Researcher: The target is Toxin Doc from the Terrabacteria group, possibly a single domain of it, and the binder is a 66-residue miniprotein.
Target sequence: MIYYPDLDITLKIYRKVINETGGSYGIRDLGLLEAALARPRATFDGNDLYPTLFAKAAVLAESIAKNHPFIDGNKRMAVVLASIFLERNGYRCSAMQKEWVKFGVELAESKLDLNKIIQWFHLHCQPL
Starting binder: MTIEEKVLELLRKRFGGDYGILFVVAASIMLPEKNFRKFLEKALEKLENGEEPDLSADFAEFLYLR
Every structure and every binding effect discussed here is computed, not measured. Trial 1 makes the double substitution V24L/A26R, both on the binder's helix 2. How is the predicted favourability of binding affected?

Modeller: It goes down, by a large margin in the prediction. In the starting design, V24 only grazes the target's W100, while A26 sits against the target's T21. With both substitutions in place, the model finds no binding arrangement it trusts, so there are no new contacts to read. An inference is that a long, charged arginine doesn't fit where a small alanine lies close to the target, but the trial can't separate it from V24L. The starting design remains the incumbent.

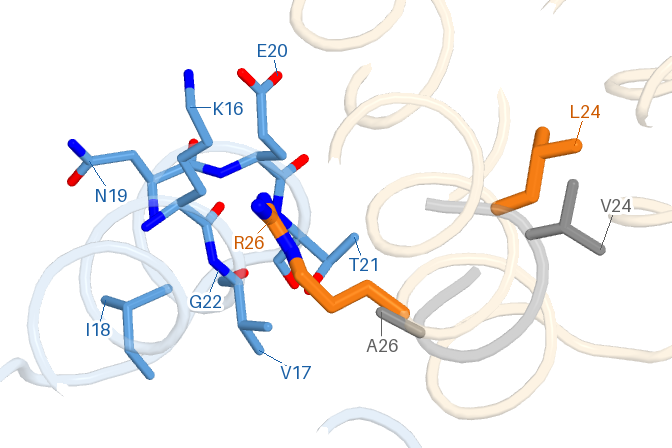
V24L and A26R laid onto the earlier design's pose, with the old side chains gray, the new ones orange and the target's K16, V17, I18, N19, E20, T21 and G22 blue. Each close-up shows one of several predicted models, with close polar atoms joined by dashes; only those that persist from model to model count as bonds in the text.

Researcher: Trial 2 is I21R/I29F, again on helix 2. Is this variant predicted to bind the target worse?

Modeller: Yes, far worse by prediction. In the incumbent, I21 nestles against the target's E87, C93 and W100, and I29 covers R76 and V79. The double variant gives no trustworthy placement on the target. One possible reason is that arginine brings charge to a spot where isoleucine was meeting C93 and W100 with a greasy surface. The two substitutions came together, so the loss belongs to the pair. The incumbent stays.

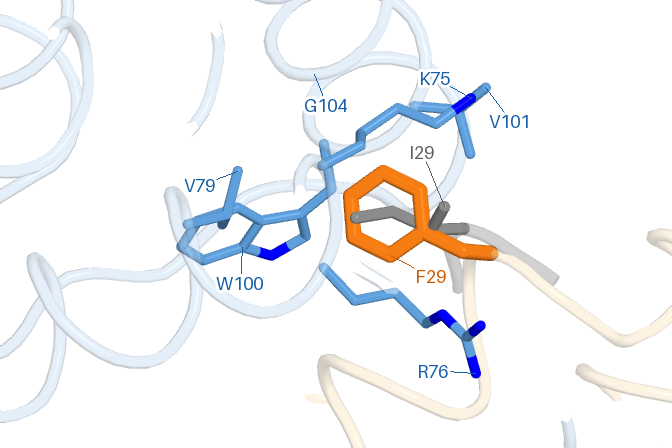
I29F, with the target's K75, R76, V79, W100, V101 and G104.

Researcher: Trial 3 is a single substitution, L63R, on helix 4 near the binder's C-terminus. Describe the change in predicted affinity.

Modeller: Predicted affinity rises, and by a lot. L63 has no lasting contact with the target. R63 makes only light contact with the target's T21, G22 and G23. Arginine is longer and charged, which may suit a spot at the margin of the interface, but such slight contacts don't really explain so large a gain. Because L63R was made alone, the improvement is its own. This variant becomes the incumbent.

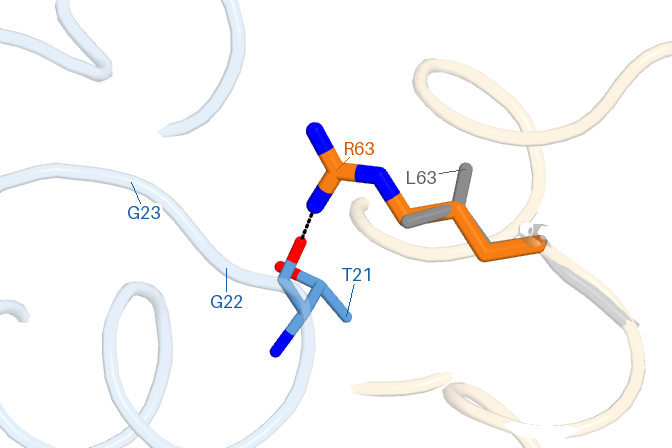
L63R, with the target's T21, G22 and G23.

Researcher: Trial 4 puts G17I/I29F into that new incumbent. Both positions are on helix 2. How is the predicted favourability of binding affected?

Modeller: It is about unchanged in the prediction. G17 merely brushes the target's E87, whereas I17 settles against E87 and R88. F29 keeps I29's contacts with R76 and V79 and adds K75, W100, V101 and G104. I21 also gains I84. On the other side, two hydrogen bonds to the target's E20 disappear, one from Y19 and one from the backbone of S56. The likeliest reading is that the gains and losses cancel. The incumbent is kept.

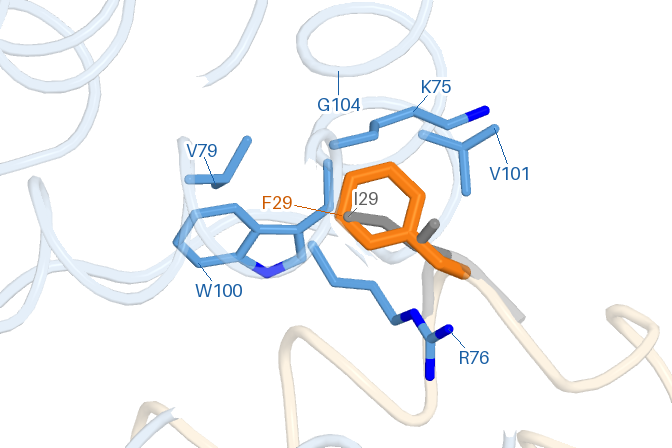
I29F, with the target's K75, R76, V79, W100, V101 and G104.

Researcher: Trial 5 is L22I/S56A, one substitution on helix 2 and one on helix 4. Is it predicted to bind worse?

Modeller: Yes, it is predicted to be plainly worse. I22 still meets the target's I13, K16 and V17, but trades V80 for I84. A56 keeps the backbone hydrogen bond to E20 and loses the side-chain contact that S56 had there. Elsewhere, Y19 lets go of E20 altogether and R12's side chain loses its hydrogen bond to the backbone of C93. I21 gains S83 and I84, and I29 gains K75. The lost polar contacts may outweigh these gains, though neither substitution can be singled out. The incumbent stands.

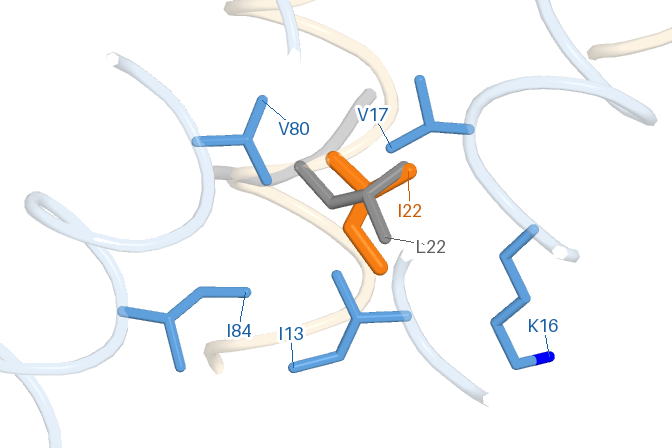
L22I, with the target's I13, K16, V17, V80 and I84.

Researcher: Trial 6 is L22P/F59Y, at the same helix 2 position and on helix 4. Describe the change in predicted affinity.

Modeller: Predicted affinity falls sharply. L22 lies among the target's I13, K16, V17 and V80, and F59 rests on T21. The variant has no reliable predicted pose, so what replaces those contacts is unknown. Proline disrupts helices, and helix 2 carries much of this interface, so L22P is a reasonable suspect. F59Y was changed at the same time, however, and its share is unknown. The incumbent carries on.

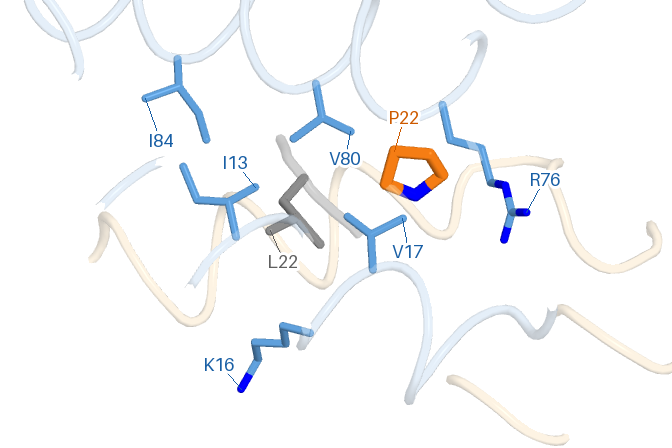
L22P, with the target's I13, K16, V17, R76, V80 and I84.

Researcher: Trial 7 is R63H alone, at the helix 4 position changed in trial 3. How is the predicted favourability of binding affected?

Modeller: It goes down a great deal, by prediction. R63's light contacts with the target's T21, G22 and G23 vanish, and H63 finds nothing steady instead. Y19 loses both its hydrogen bond and its packing against E20, and I21 loses C93. I21 does pick up S83 and I84, and I29 picks up K75. Histidine is shorter than arginine and mostly uncharged at neutral pH, which may be why it can't stand in. R63 stays in the incumbent.

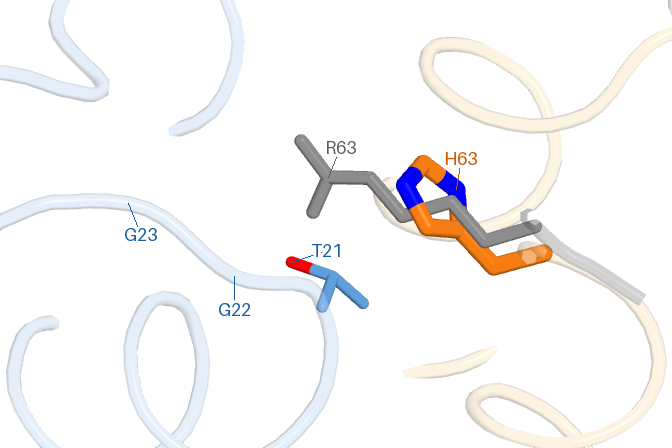
R63H, with the target's T21, G22 and G23.

Researcher: Trial 8 is S28T/S56Y, on helices 2 and 4. Is this variant predicted to bind the target worse?

Modeller: Yes, far worse in the prediction. S28 lies against the target's Q97 and W100, with its backbone hydrogen-bonded to Q97. S56 lies against E20 and has a backbone hydrogen bond there too. The variant yields no dependable pose. Both replacements are bulkier, tyrosine much more so, and the likely problem is lack of room where small serines sit close to the target. Which one does the harm can't be told. The incumbent is unchanged.

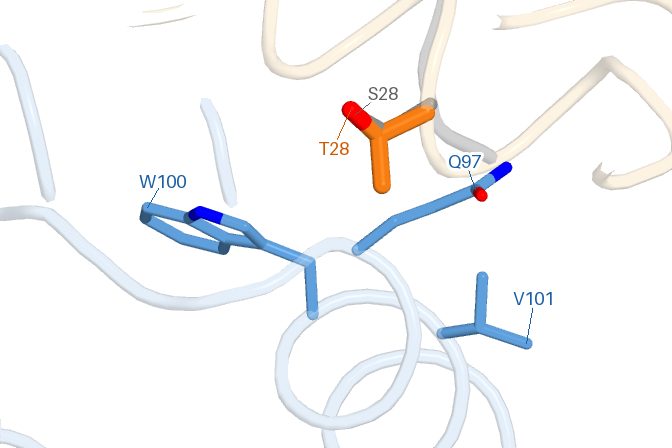
S28T, with the target's Q97, W100 and V101.

Researcher: Trial 9 is I21H/I29Y, both on helix 2. Describe the change in predicted affinity.

Modeller: Predicted affinity drops heavily. In the incumbent, I21 fills in against the target's E87, C93 and W100, and I29 against R76 and V79. No confident placement survives the double change. Both substitutions swap a purely greasy side chain for a ring with polar atoms, which may be poorly suited to these largely covered spots. The result is shared between them. The incumbent remains.

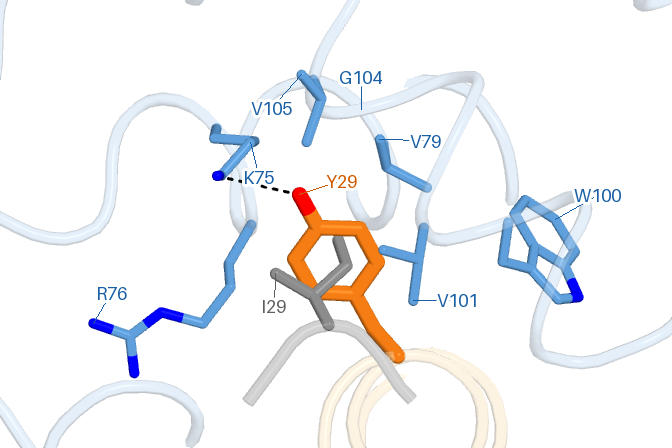
I29Y, with the target's K75, R76, V79, W100, V101, G104 and V105.

Researcher: Trial 10 is E4Q/L55I, on helix 1 and helix 4. How is the predicted favourability of binding affected?

Modeller: It goes down, plainly, in the prediction. Locally the contacts look improved: E4 only skims the target's A95, M96 and Q97, while Q4's side chain hydrogen-bonds to the backbone of A95, and I55 presses on E20 where L55 had grazed it. But Y19 loses its hydrogen bond and packing at E20, and F23 leaves E20 as well. Those losses may cost more than the local gains return. The incumbent holds.

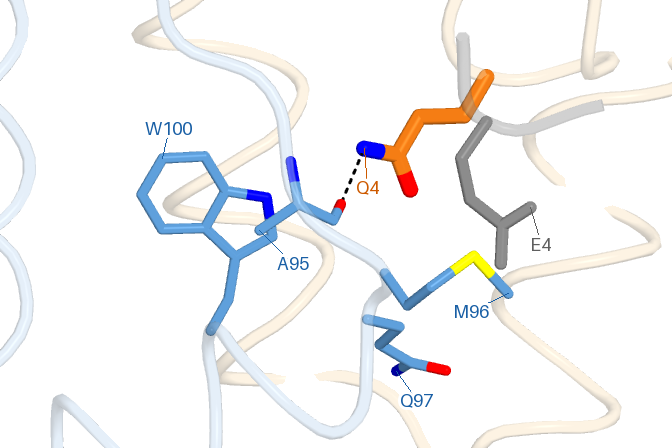
E4Q, with the target's A95, M96, Q97 and W100.

Researcher: Trial 11 is G20A/S56A, on helices 2 and 4. Is it predicted to bind worse?

Modeller: No, better, by a plain margin in the prediction. Residue 20 has no steady contact with the target as glycine or as alanine. A56 still rests on the target's E20 but gives up the backbone hydrogen bond S56 had. I21 gains I84. Alanine favours helix more than glycine does, so G20A may steady helix 2, but that is an inference, and the pair shares the gain. S56A was also in trial 5, which lost with a different partner. G20A/S56A now joins L63R in the incumbent.

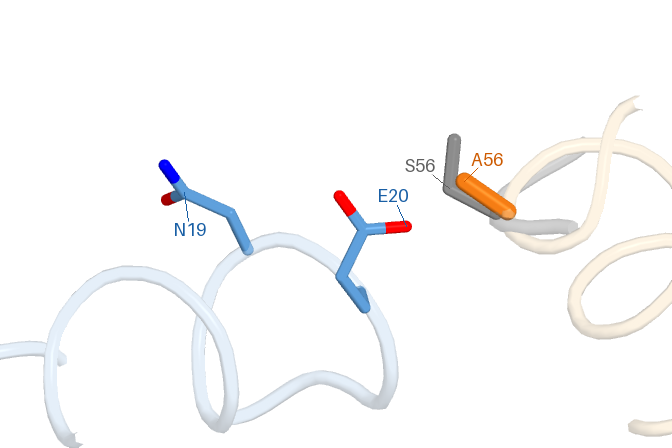
S56A, with the target's N19 and E20.

Researcher: Trial 12 is F23S/A56E, on helices 2 and 4. Describe the change in predicted affinity.

Modeller: Predicted affinity falls steeply. F23 and A56 both lie against the target's E20 in the incumbent, and the variant has no pose worth trusting. Glutamate at 56 would set a negative charge beside the negative charge of E20, a plausible source of repulsion. F23S also strips away a large greasy ring, so the blame can't be divided. The incumbent stays.

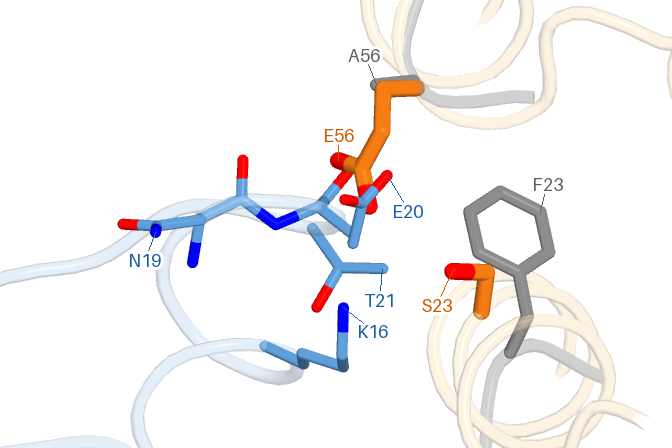
F23S and A56E laid onto the earlier design's pose, with the target's K16, N19, E20 and T21.

Researcher: Trial 13 is I29F/F59V, on helices 2 and 4. How is the predicted favourability of binding affected?

Modeller: It goes up, plainly, by prediction. I29 touches the target's R76 and V79. F29 covers those and also K75, W100, V101 and G104. V59 keeps F59's contact with T21, and M30 and L55 now reach T21 too. Against that, I21 loses C93, and L22 loses I13 and V80. The broad aromatic ring's wider coverage probably helps, though F59V arrived with it, and I29F beside G17I made no real difference in trial 4. This variant is the new incumbent.

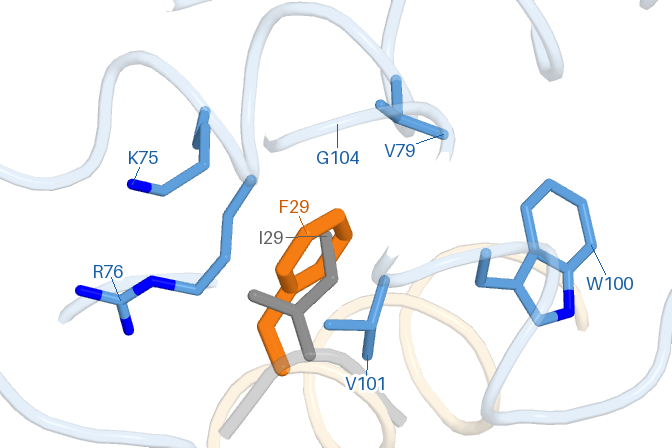
I29F, with the target's K75, R76, V79, W100, V101 and G104.

Researcher: Trial 14 is F29Y alone. Is this variant predicted to bind the target worse?

Modeller: Yes, plainly worse in the prediction. Y29 stays against the target's R76, W100, V101 and G104, and its side chain gains hydrogen bonds to the backbone of W100 and G104. It loses K75 and V79. E4 also gains a side-chain hydrogen bond to the backbone of A95. So extra hydrogen bonds don't bring a better prediction here; perhaps they fail to repay the cost of burying a polar hydroxyl. F29 stays in the incumbent.

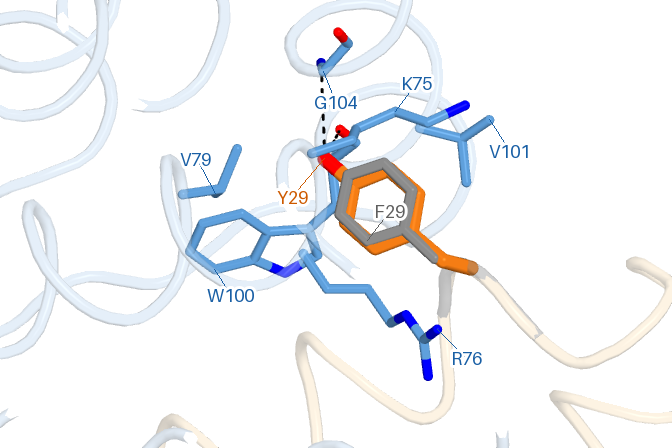
F29Y, with the target's K75, R76, V79, W100, V101 and G104.

Researcher: Trial 15 is E33K alone, on helix 3. Describe the change in predicted affinity.

Modeller: Predicted affinity holds about steady. Glutamate or lysine, residue 33 has only a passing contact with the target's Q97, and I21 regains C93. Even a reversal of charge seems to matter little where the side chain is so lightly engaged. With no clear gain, the incumbent keeps E33.

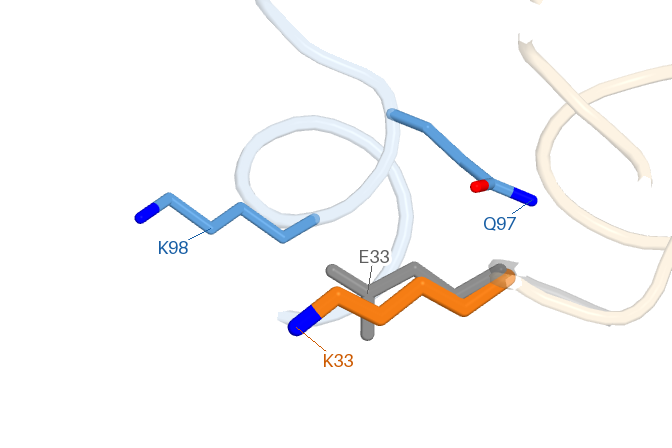
E33K, with the target's Q97 and K98.

Researcher: Trial 16 is P32I/A56L, in the loop after helix 2 and on helix 4. How is the predicted favourability of binding affected?

Modeller: It goes down by a large amount in the prediction. Residue 32 touches the target's Q97 only lightly before and after, and L56 rests on E20 just as A56 did. The changes appear nearby: L55 and V59 both lose T21, and M30 loses R76, while I21 gains C93. The larger leucine may crowd helix 4 away from T21, but P32I can't be ruled out as the cause. The incumbent is retained.

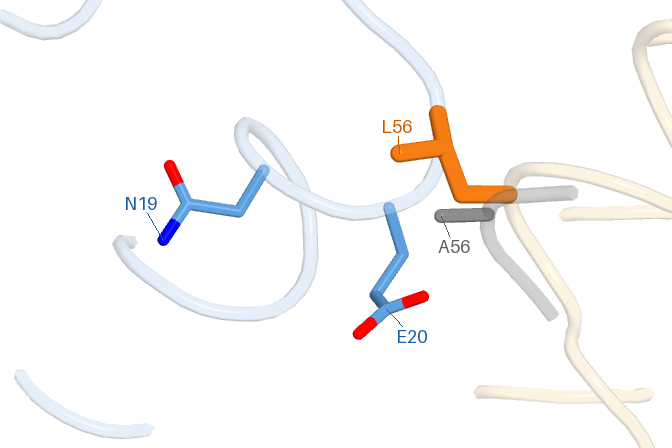
A56L, with the target's N19 and E20.

Researcher: Trial 17 is L22Q alone, on helix 2. Is it predicted to bind worse?

Modeller: Yes, far worse by prediction. L22 lies against the target's K16 and V17. Q22 keeps K16, loses V17 and gains a hydrogen bond to E20. E4 adds contacts with A95 and the backbone of M96, and I21 adds C93, yet none of this rescues the prediction. A polar amide is likely a poor substitute for a greasy side chain beside V17. The incumbent keeps L22.

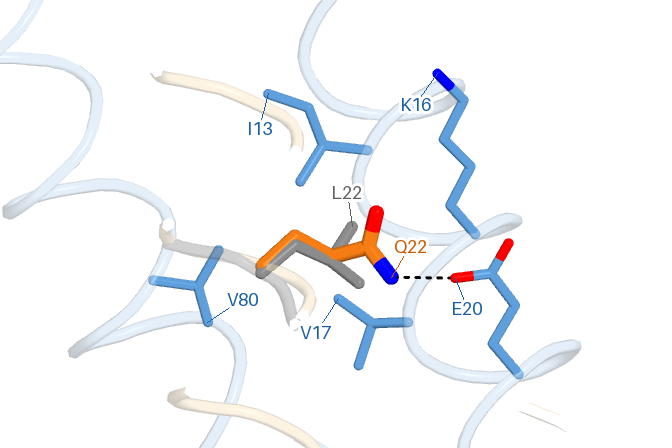
L22Q, with the target's I13, K16, V17, E20 and V80.

Researcher: Trial 18 is E4R/L31Q, on helix 1 and in the loop after helix 2. Describe the change in predicted affinity.

Modeller: Predicted affinity falls by a large amount. E4 has a hydrogen bond to the target's W100. R4 instead bonds to S94 and the backbone of A95, and lies against A95 and M96. Residue 31 keeps its backbone hydrogen bond to Q97, and M30 loses R76. The contacts at position 4 actually increase, so they don't explain the fall. The pair does reverse one charge and make a greasy residue polar, but neither effect is isolated. The incumbent is unchanged.

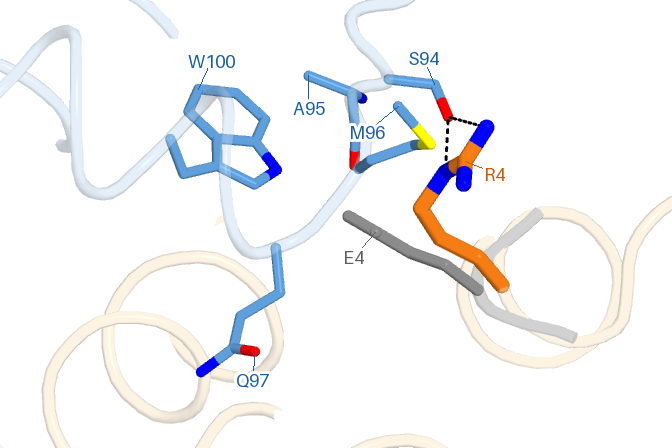
E4R, with the target's S94, A95, M96, Q97 and W100.

Researcher: Which design is the overall best, and how does it compare with the start?

Modeller: It is the incumbent set in trial 13, predicted to bind far better than the starting design. It carries G20A, I29F, S56A, F59V and L63R.
Final binder: MTIEEKVLELLRKRFGGDYAILFVVAASFMLPEKNFRKFLEKALEKLENGEEPDLAADVAEFRYLR

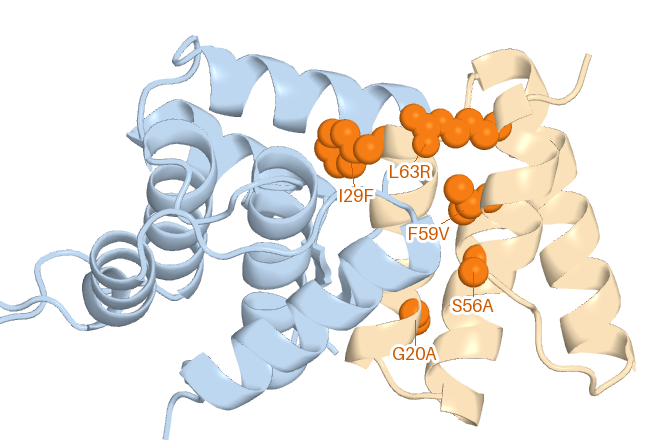
The whole final complex, with the target pale blue, the binder pale orange and the side chains that differ from the start as orange spheres.

Researcher: What, then, does this target want from a binder?

Modeller: The predictions favor a greasy helix 2 laid along the target's helices, with small residues where the fit is close. Position 22 wants leucine, against K16 and V17: glutamine alone is predicted far worse, and isoleucine and proline lost in pairs. Position 29 favors phenylalanine, spread over R76, V79, W100, V101 and G104; tyrosine is predicted worse there despite its added hydrogen bonds. Position 21 appears to want isoleucine, since arginine and histidine both lost, though each time with a partner.

At position 56, beside E20, alanine is the safest choice. Tyrosine, glutamate and leucine all lost there, again in pairs. A26 and S28 also look best left small, on thinner evidence. At 63, arginine is clearly favored over leucine and histidine, though its contacts don't show why. Glutamate at 4 is worth keeping, with the doubt that both replacements came with another change. Position 33 tolerates either charge.

V25, against V79, V80 and W100, and the salt bridges from R12 to E87 and D18 to R88 run through the final interface, but no trial tested them. What the predictions advise against is polar or charged side chains in the greasy centre, bulk where small residues sit close, proline within helix 2, and judging a substitution by its count of new hydrogen bonds.